Biochemist: The target is a Rap1a immunity protein domain-containing protein from Sphingopyxis. Its site combines helices and loops, and our binder is a nanobody.

Target sequence: MSVAAFLARAASVERLGPLALATPQGHRLKSEVIAAGKRYKARIDAQRKAGRKTTSCPPETGTLTPDQWLAHLRSYPAAARRSVSINTAFDALMKKRYPCPA

Starting nanobody: QVQLVETGGGLVQPGGSLRLSCTASGFTYKNYEDHWVRQAPGKGLEWLSSIGSDDGSTSYADSVKGRFTISRDNAKNTLYLQMNSLQPDDTAVYFCARVTFFVYGSLDDYWGQGTQVTVSS

Structural biologist: Both the structures and the effects of edits on binding are computed, not measured. Numbering runs sequentially along each chain, without an antibody scheme. Each round edits the incumbent, the best design so far.

Biochemist: Does Y to L at position 32 make the binder stick better?

Structural biologist: No, predicted binding is worse. Either residue at this CDR1 position only grazes target T65. Binder N31 stops packing against target T63, and binder V103 against target F90. The tyrosine may support the binder's loop shape.

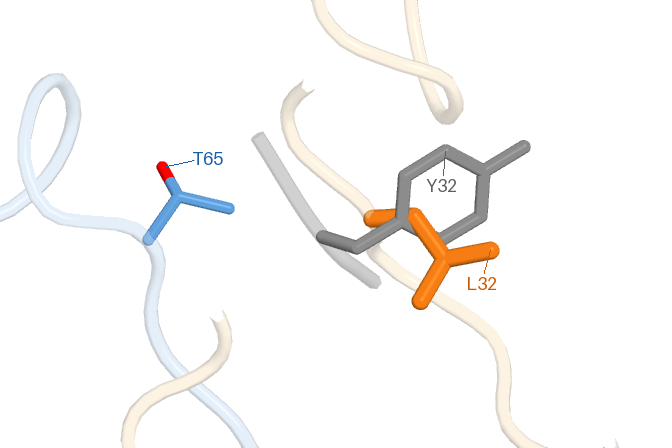
Y to L at position 32 near target T65, with the old side chain gray, the new one orange and the target blue. Dashes in these pictures mark polar contacts in a single prediction; some don't hold up in repeat predictions, and the text doesn't count them.

Biochemist: Is binding increased, decreased or unchanged by F to H at position 102?

Structural biologist: Essentially unchanged in the prediction, so the incumbent stays. In CDR3, phenylalanine rests against target T63, whereas histidine just brushes target G62. The same two packing contacts disappear as in the previous round, so their loss alone hardly explains that setback.

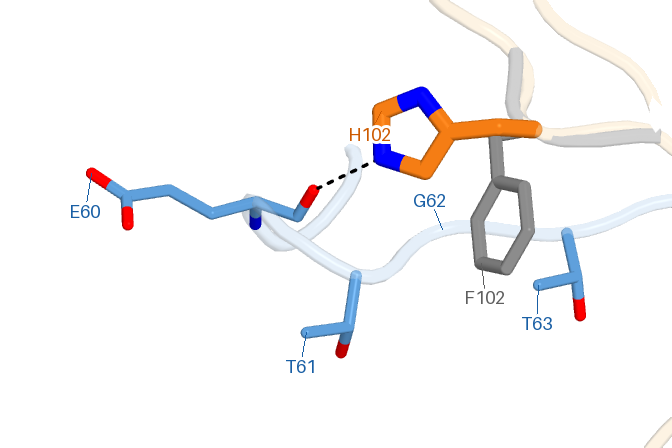
F to H at position 102, with target E60 through T63.

Biochemist: What is the expected effect of F to S at position 101?

Structural biologist: It is expected to diminish binding greatly. This CDR3 phenylalanine lies against target V33, I34, L64 and P66, and shares a backbone hydrogen bond with L64. Serine hydrogen-bonds to the backbone of target G62 and L64 and touches T63, while binder N31 loses two hydrogen bonds. Polar contacts apparently cannot replace the hydrophobic packing.

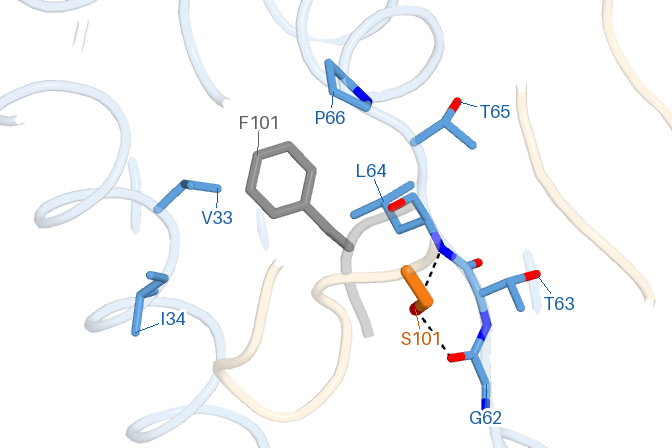
F to S at position 101, with target V33, I34 and G62 through P66.

Biochemist: Tighter or looser after Y to P at position 32?

Structural biologist: Much looser, as modelled. The faint contact with target T65 goes, and neighbouring binder N31 loses its packing and hydrogen bonds with target T63. Proline restricts the backbone and lacks an amide hydrogen, so it may disturb CDR1 more than leucine does.

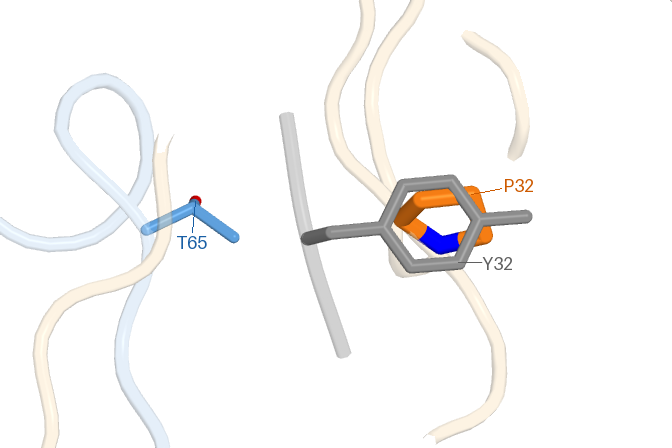
Y to P at position 32, with target T65.

Biochemist: Does D to E at position 54 retain, exceed or fall short of the incumbent's binding?

Structural biologist: It exceeds it in the prediction, and the edit is carried forward. In CDR2, aspartate scarcely reaches target Q68 and R97. Glutamate, one methylene longer, hydrogen-bonds to Q68 and forms a salt bridge with R97, though binder N31 loses its bond to the backbone of target T63. This round alone cannot show whether the new bonds cause the gain.

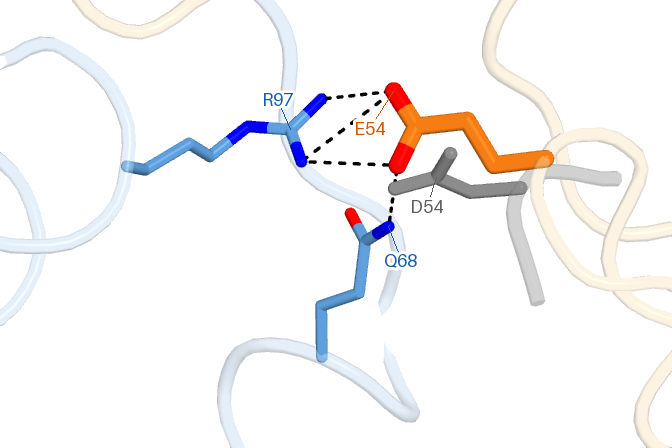
D to E at position 54, with target Q68 and R97.

Biochemist: Is F to G at position 101 a gain-of-affinity edit?

Structural biologist: No, predicted affinity drops sharply. In this incumbent, phenylalanine contacts target L21, V33, L64 and P66. Glycine merely skims target T63 through T65, and the backbone bond with target L64 passes to binder F102. The loop seems to shift without its hydrophobic anchor.

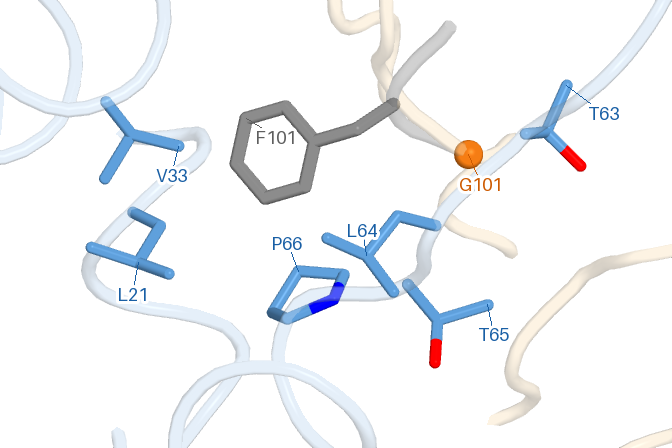
F to G at position 101, with target L21, V33 and T63 through P66.

Biochemist: Does F to T at position 101 improve the binder's grip?

Structural biologist: No, computed binding is far worse. Threonine keeps the backbone bond and packing with target L64 but loses target L21, V33 and P66. New contacts from binder L107 to target A22 and I34 do not compensate. The backbone bond appears insufficient with a small, polar side chain.

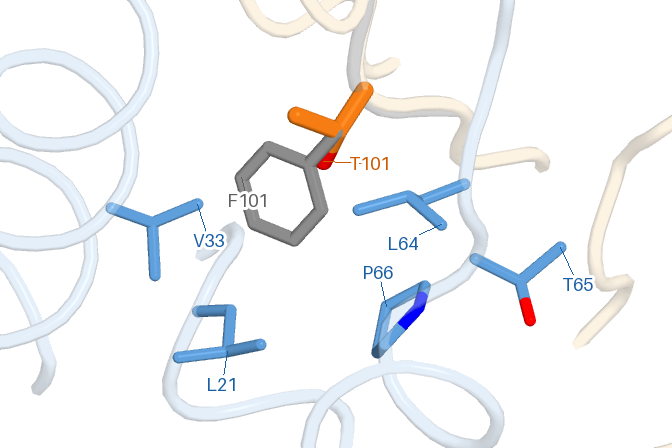
F to T at position 101, with target L21, V33, L64 and P66.

Biochemist: How would you classify binding after G to I at position 105?

Structural biologist: Decreased, by prediction. This CDR3 glycine lightly touches the target helix at I34, G37 and K38, while isoleucine finds no stable contact. Binder V103 and Y104 both lose target P58, suggesting that the added bulk displaces the loop.

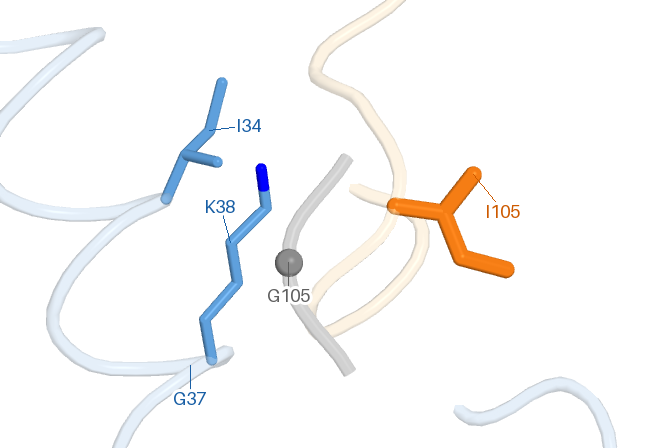
G to I at position 105, with target I34, G37 and K38.

Biochemist: What should we expect from D to L at position 109?

Structural biologist: It is expected to enhance binding, and it joins E54 in the incumbent. This CDR3 aspartate sits against target A22, whereas leucine brushes target P18 and L21. Framework L45 gains contact with target L19 as binder H35 loses it. Removing a charge beside a nonpolar patch may help, but the mixed contact changes leave that uncertain.

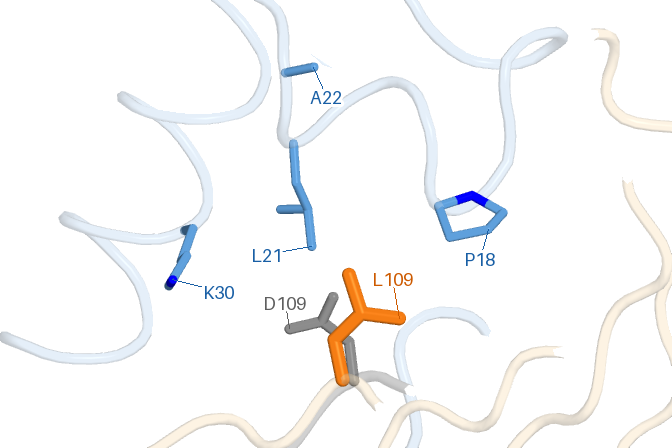
D to L at position 109, with target P18, L21, A22 and K30.

Biochemist: Tighter or looser with G to L at position 105?

Structural biologist: Looser, in the model. Of glycine's light contacts with target I34, G37 and K38, leucine keeps only I34. Despite gains elsewhere, binder Y104 again loses target P58. Both replacements suggest that the loop needs glycine's small size or backbone freedom.

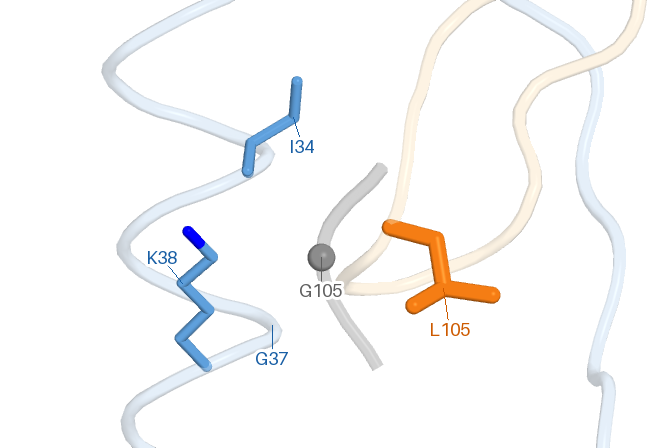
G to L at position 105, with target I34, G37 and K38.

Biochemist: How does E to T at position 54 compare with the incumbent?

Structural biologist: It roughly retains the predicted binding, and E54 stays. Threonine keeps the hydrogen bond to target Q68 but cannot form the salt bridge with target R97, so that bridge looks dispensable.

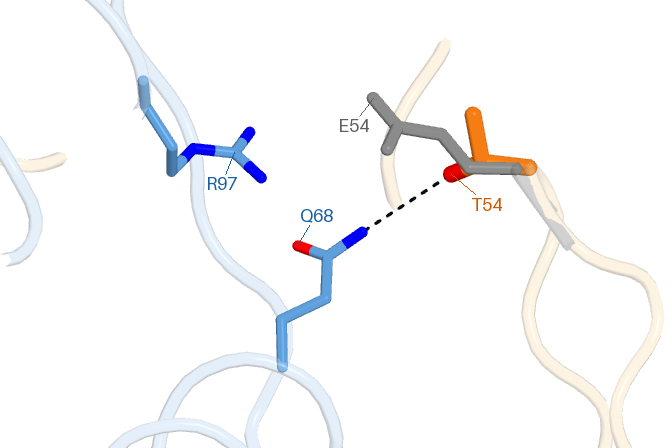
E to T at position 54, with target Q68 and R97.

Biochemist: Does S to Y at position 106 gain affinity?

Structural biologist: No, it reduces predicted affinity. Both the small serine and the bulky tyrosine at this CDR3 position only graze target I34, so the contacts do not explain the loss.

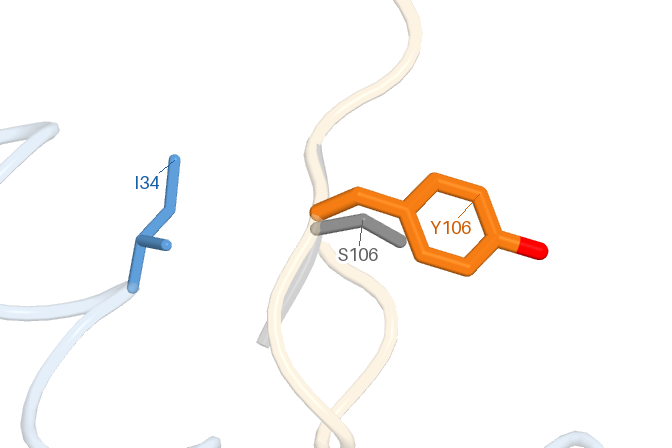
S to Y at position 106, with target I34.

Biochemist: Does the binder stick better with E to Q at position 54?

Structural biologist: No, modelled binding stays roughly where it is, and the incumbent stands. Glutamine gives up both the bridge to target R97 and the hydrogen bond to target Q68, which it now just brushes. A new salt bridge between binder D62 and target R15 might compensate. Still, neither of glutamate's bonds seems essential, leaving its advantage over aspartate unexplained.

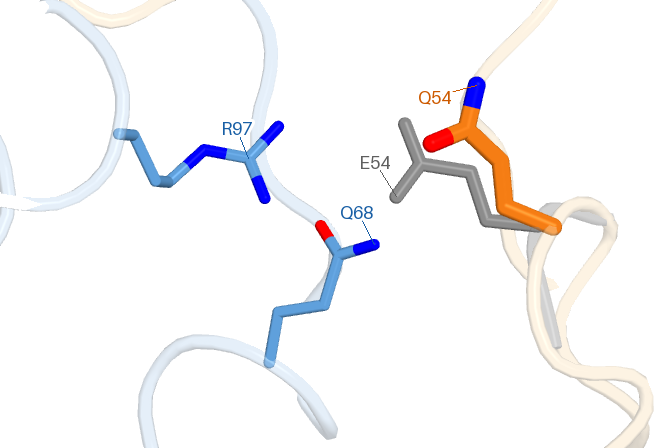
E to Q at position 54, with target Q68 and R97.

Biochemist: Increased, decreased or unchanged binding with Y to K at position 104?

Structural biologist: About unchanged, as computed, so tyrosine stays. Its ring, in CDR3, lies against target Y40, K41 and P58. Lysine keeps only K41, while binder N31 and V103 regain packing with target T63 and F90, respectively. The ring appears replaceable.

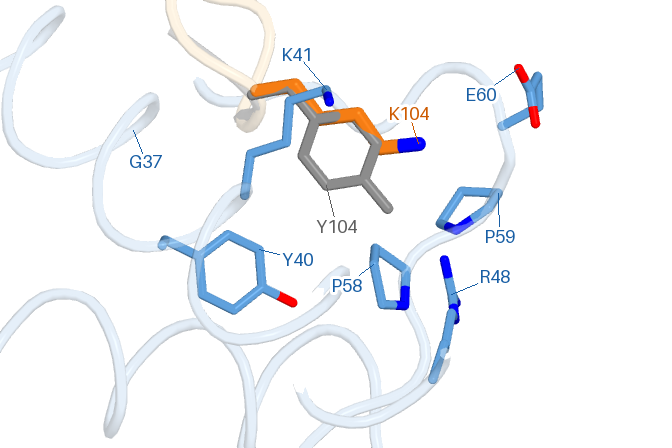
Y to K at position 104, with target Y40, K41 and P58 among the residues drawn.

Biochemist: What is the expected effect of F to I at position 101?

Structural biologist: It is expected to enhance binding, and this becomes the incumbent. Here phenylalanine contacts target V33, I34, L64 and F90. Isoleucine keeps the backbone bond to target L64 and nestles against L64 and P66, while binder L109 settles onto target L21. Given serine, glycine and threonine, I infer that the position needs a substantial hydrophobic side chain, though not necessarily a ring.

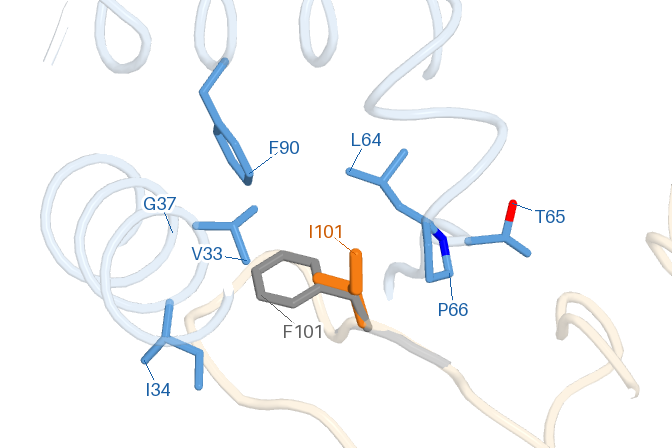
F to I at position 101, with target V33, I34, L64, P66 and F90.

Biochemist: Tighter or looser after V to I at position 103?

Structural biologist: Neither, really, by prediction, so valine stays. Both CDR3 residues bond backbone to backbone with target G62 and contact target G62 through L64 and M94. Isoleucine trades target P58 and F90 for Y98, apparently an even exchange of nonpolar packing.

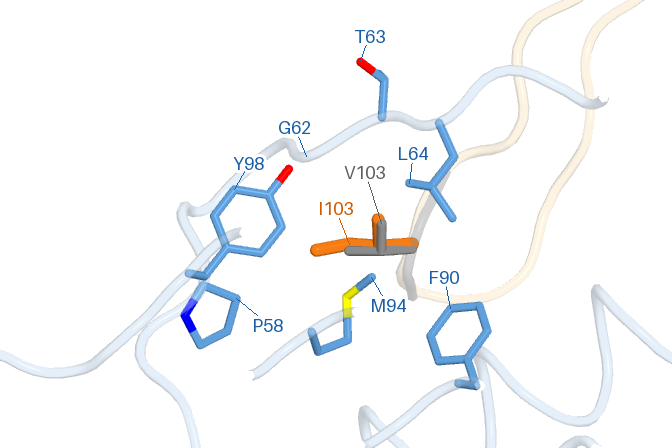
V to I at position 103, with target P58, G62 through L64, F90, M94 and Y98.

Biochemist: Which design comes out best overall?

Structural biologist: The one carrying D to E at position 54, D to L at position 109 and F to I at position 101. Its predicted binding is far better than the starting design's, and its interface is modelled with confidence.

Final nanobody: QVQLVETGGGLVQPGGSLRLSCTASGFTYKNYEDHWVRQAPGKGLEWLSSIGSEDGSTSYADSVKGRFTISRDNAKNTLYLQMNSLQPDDTAVYFCARVTIFVYGSLDLYWGQGTQVTVSS

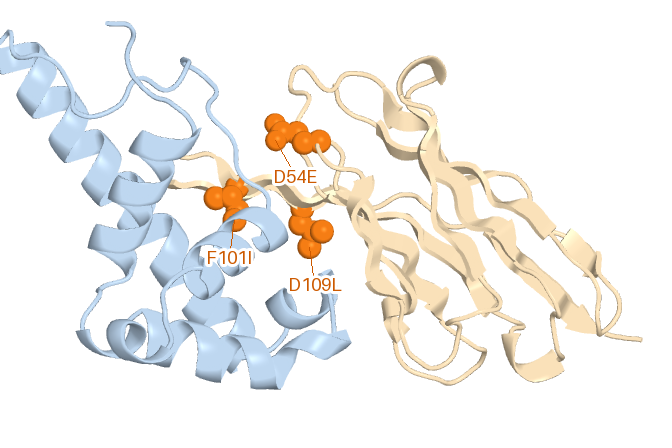
The whole final complex, with the target pale blue, the binder pale orange and the side chains that differ from the start as orange spheres.

Biochemist: What does this target want from a binder?

Structural biologist: The predictions favor a CDR3 that pairs its backbone with target G62 and L64 and places hydrophobic side chains alongside. Binder position 101 does best with isoleucine among the residues tried, and 103 accepts valine or isoleucine. Leucine is preferred to aspartate at binder 109, beside target L21. Binder 54 does similarly with glutamate, threonine or glutamine, while 102 tolerates histidine and 104 lysine.

Binder N31 hydrogen-bonds to target T63 and Q68, and framework V37, L45, W47 and W111 cover the patch around target P18 and L19, though no edit tests these directly. In the binder, the predictions favor keeping Y32 and avoiding small or polar residues at 101, bulky replacements for G105, and tyrosine at 106.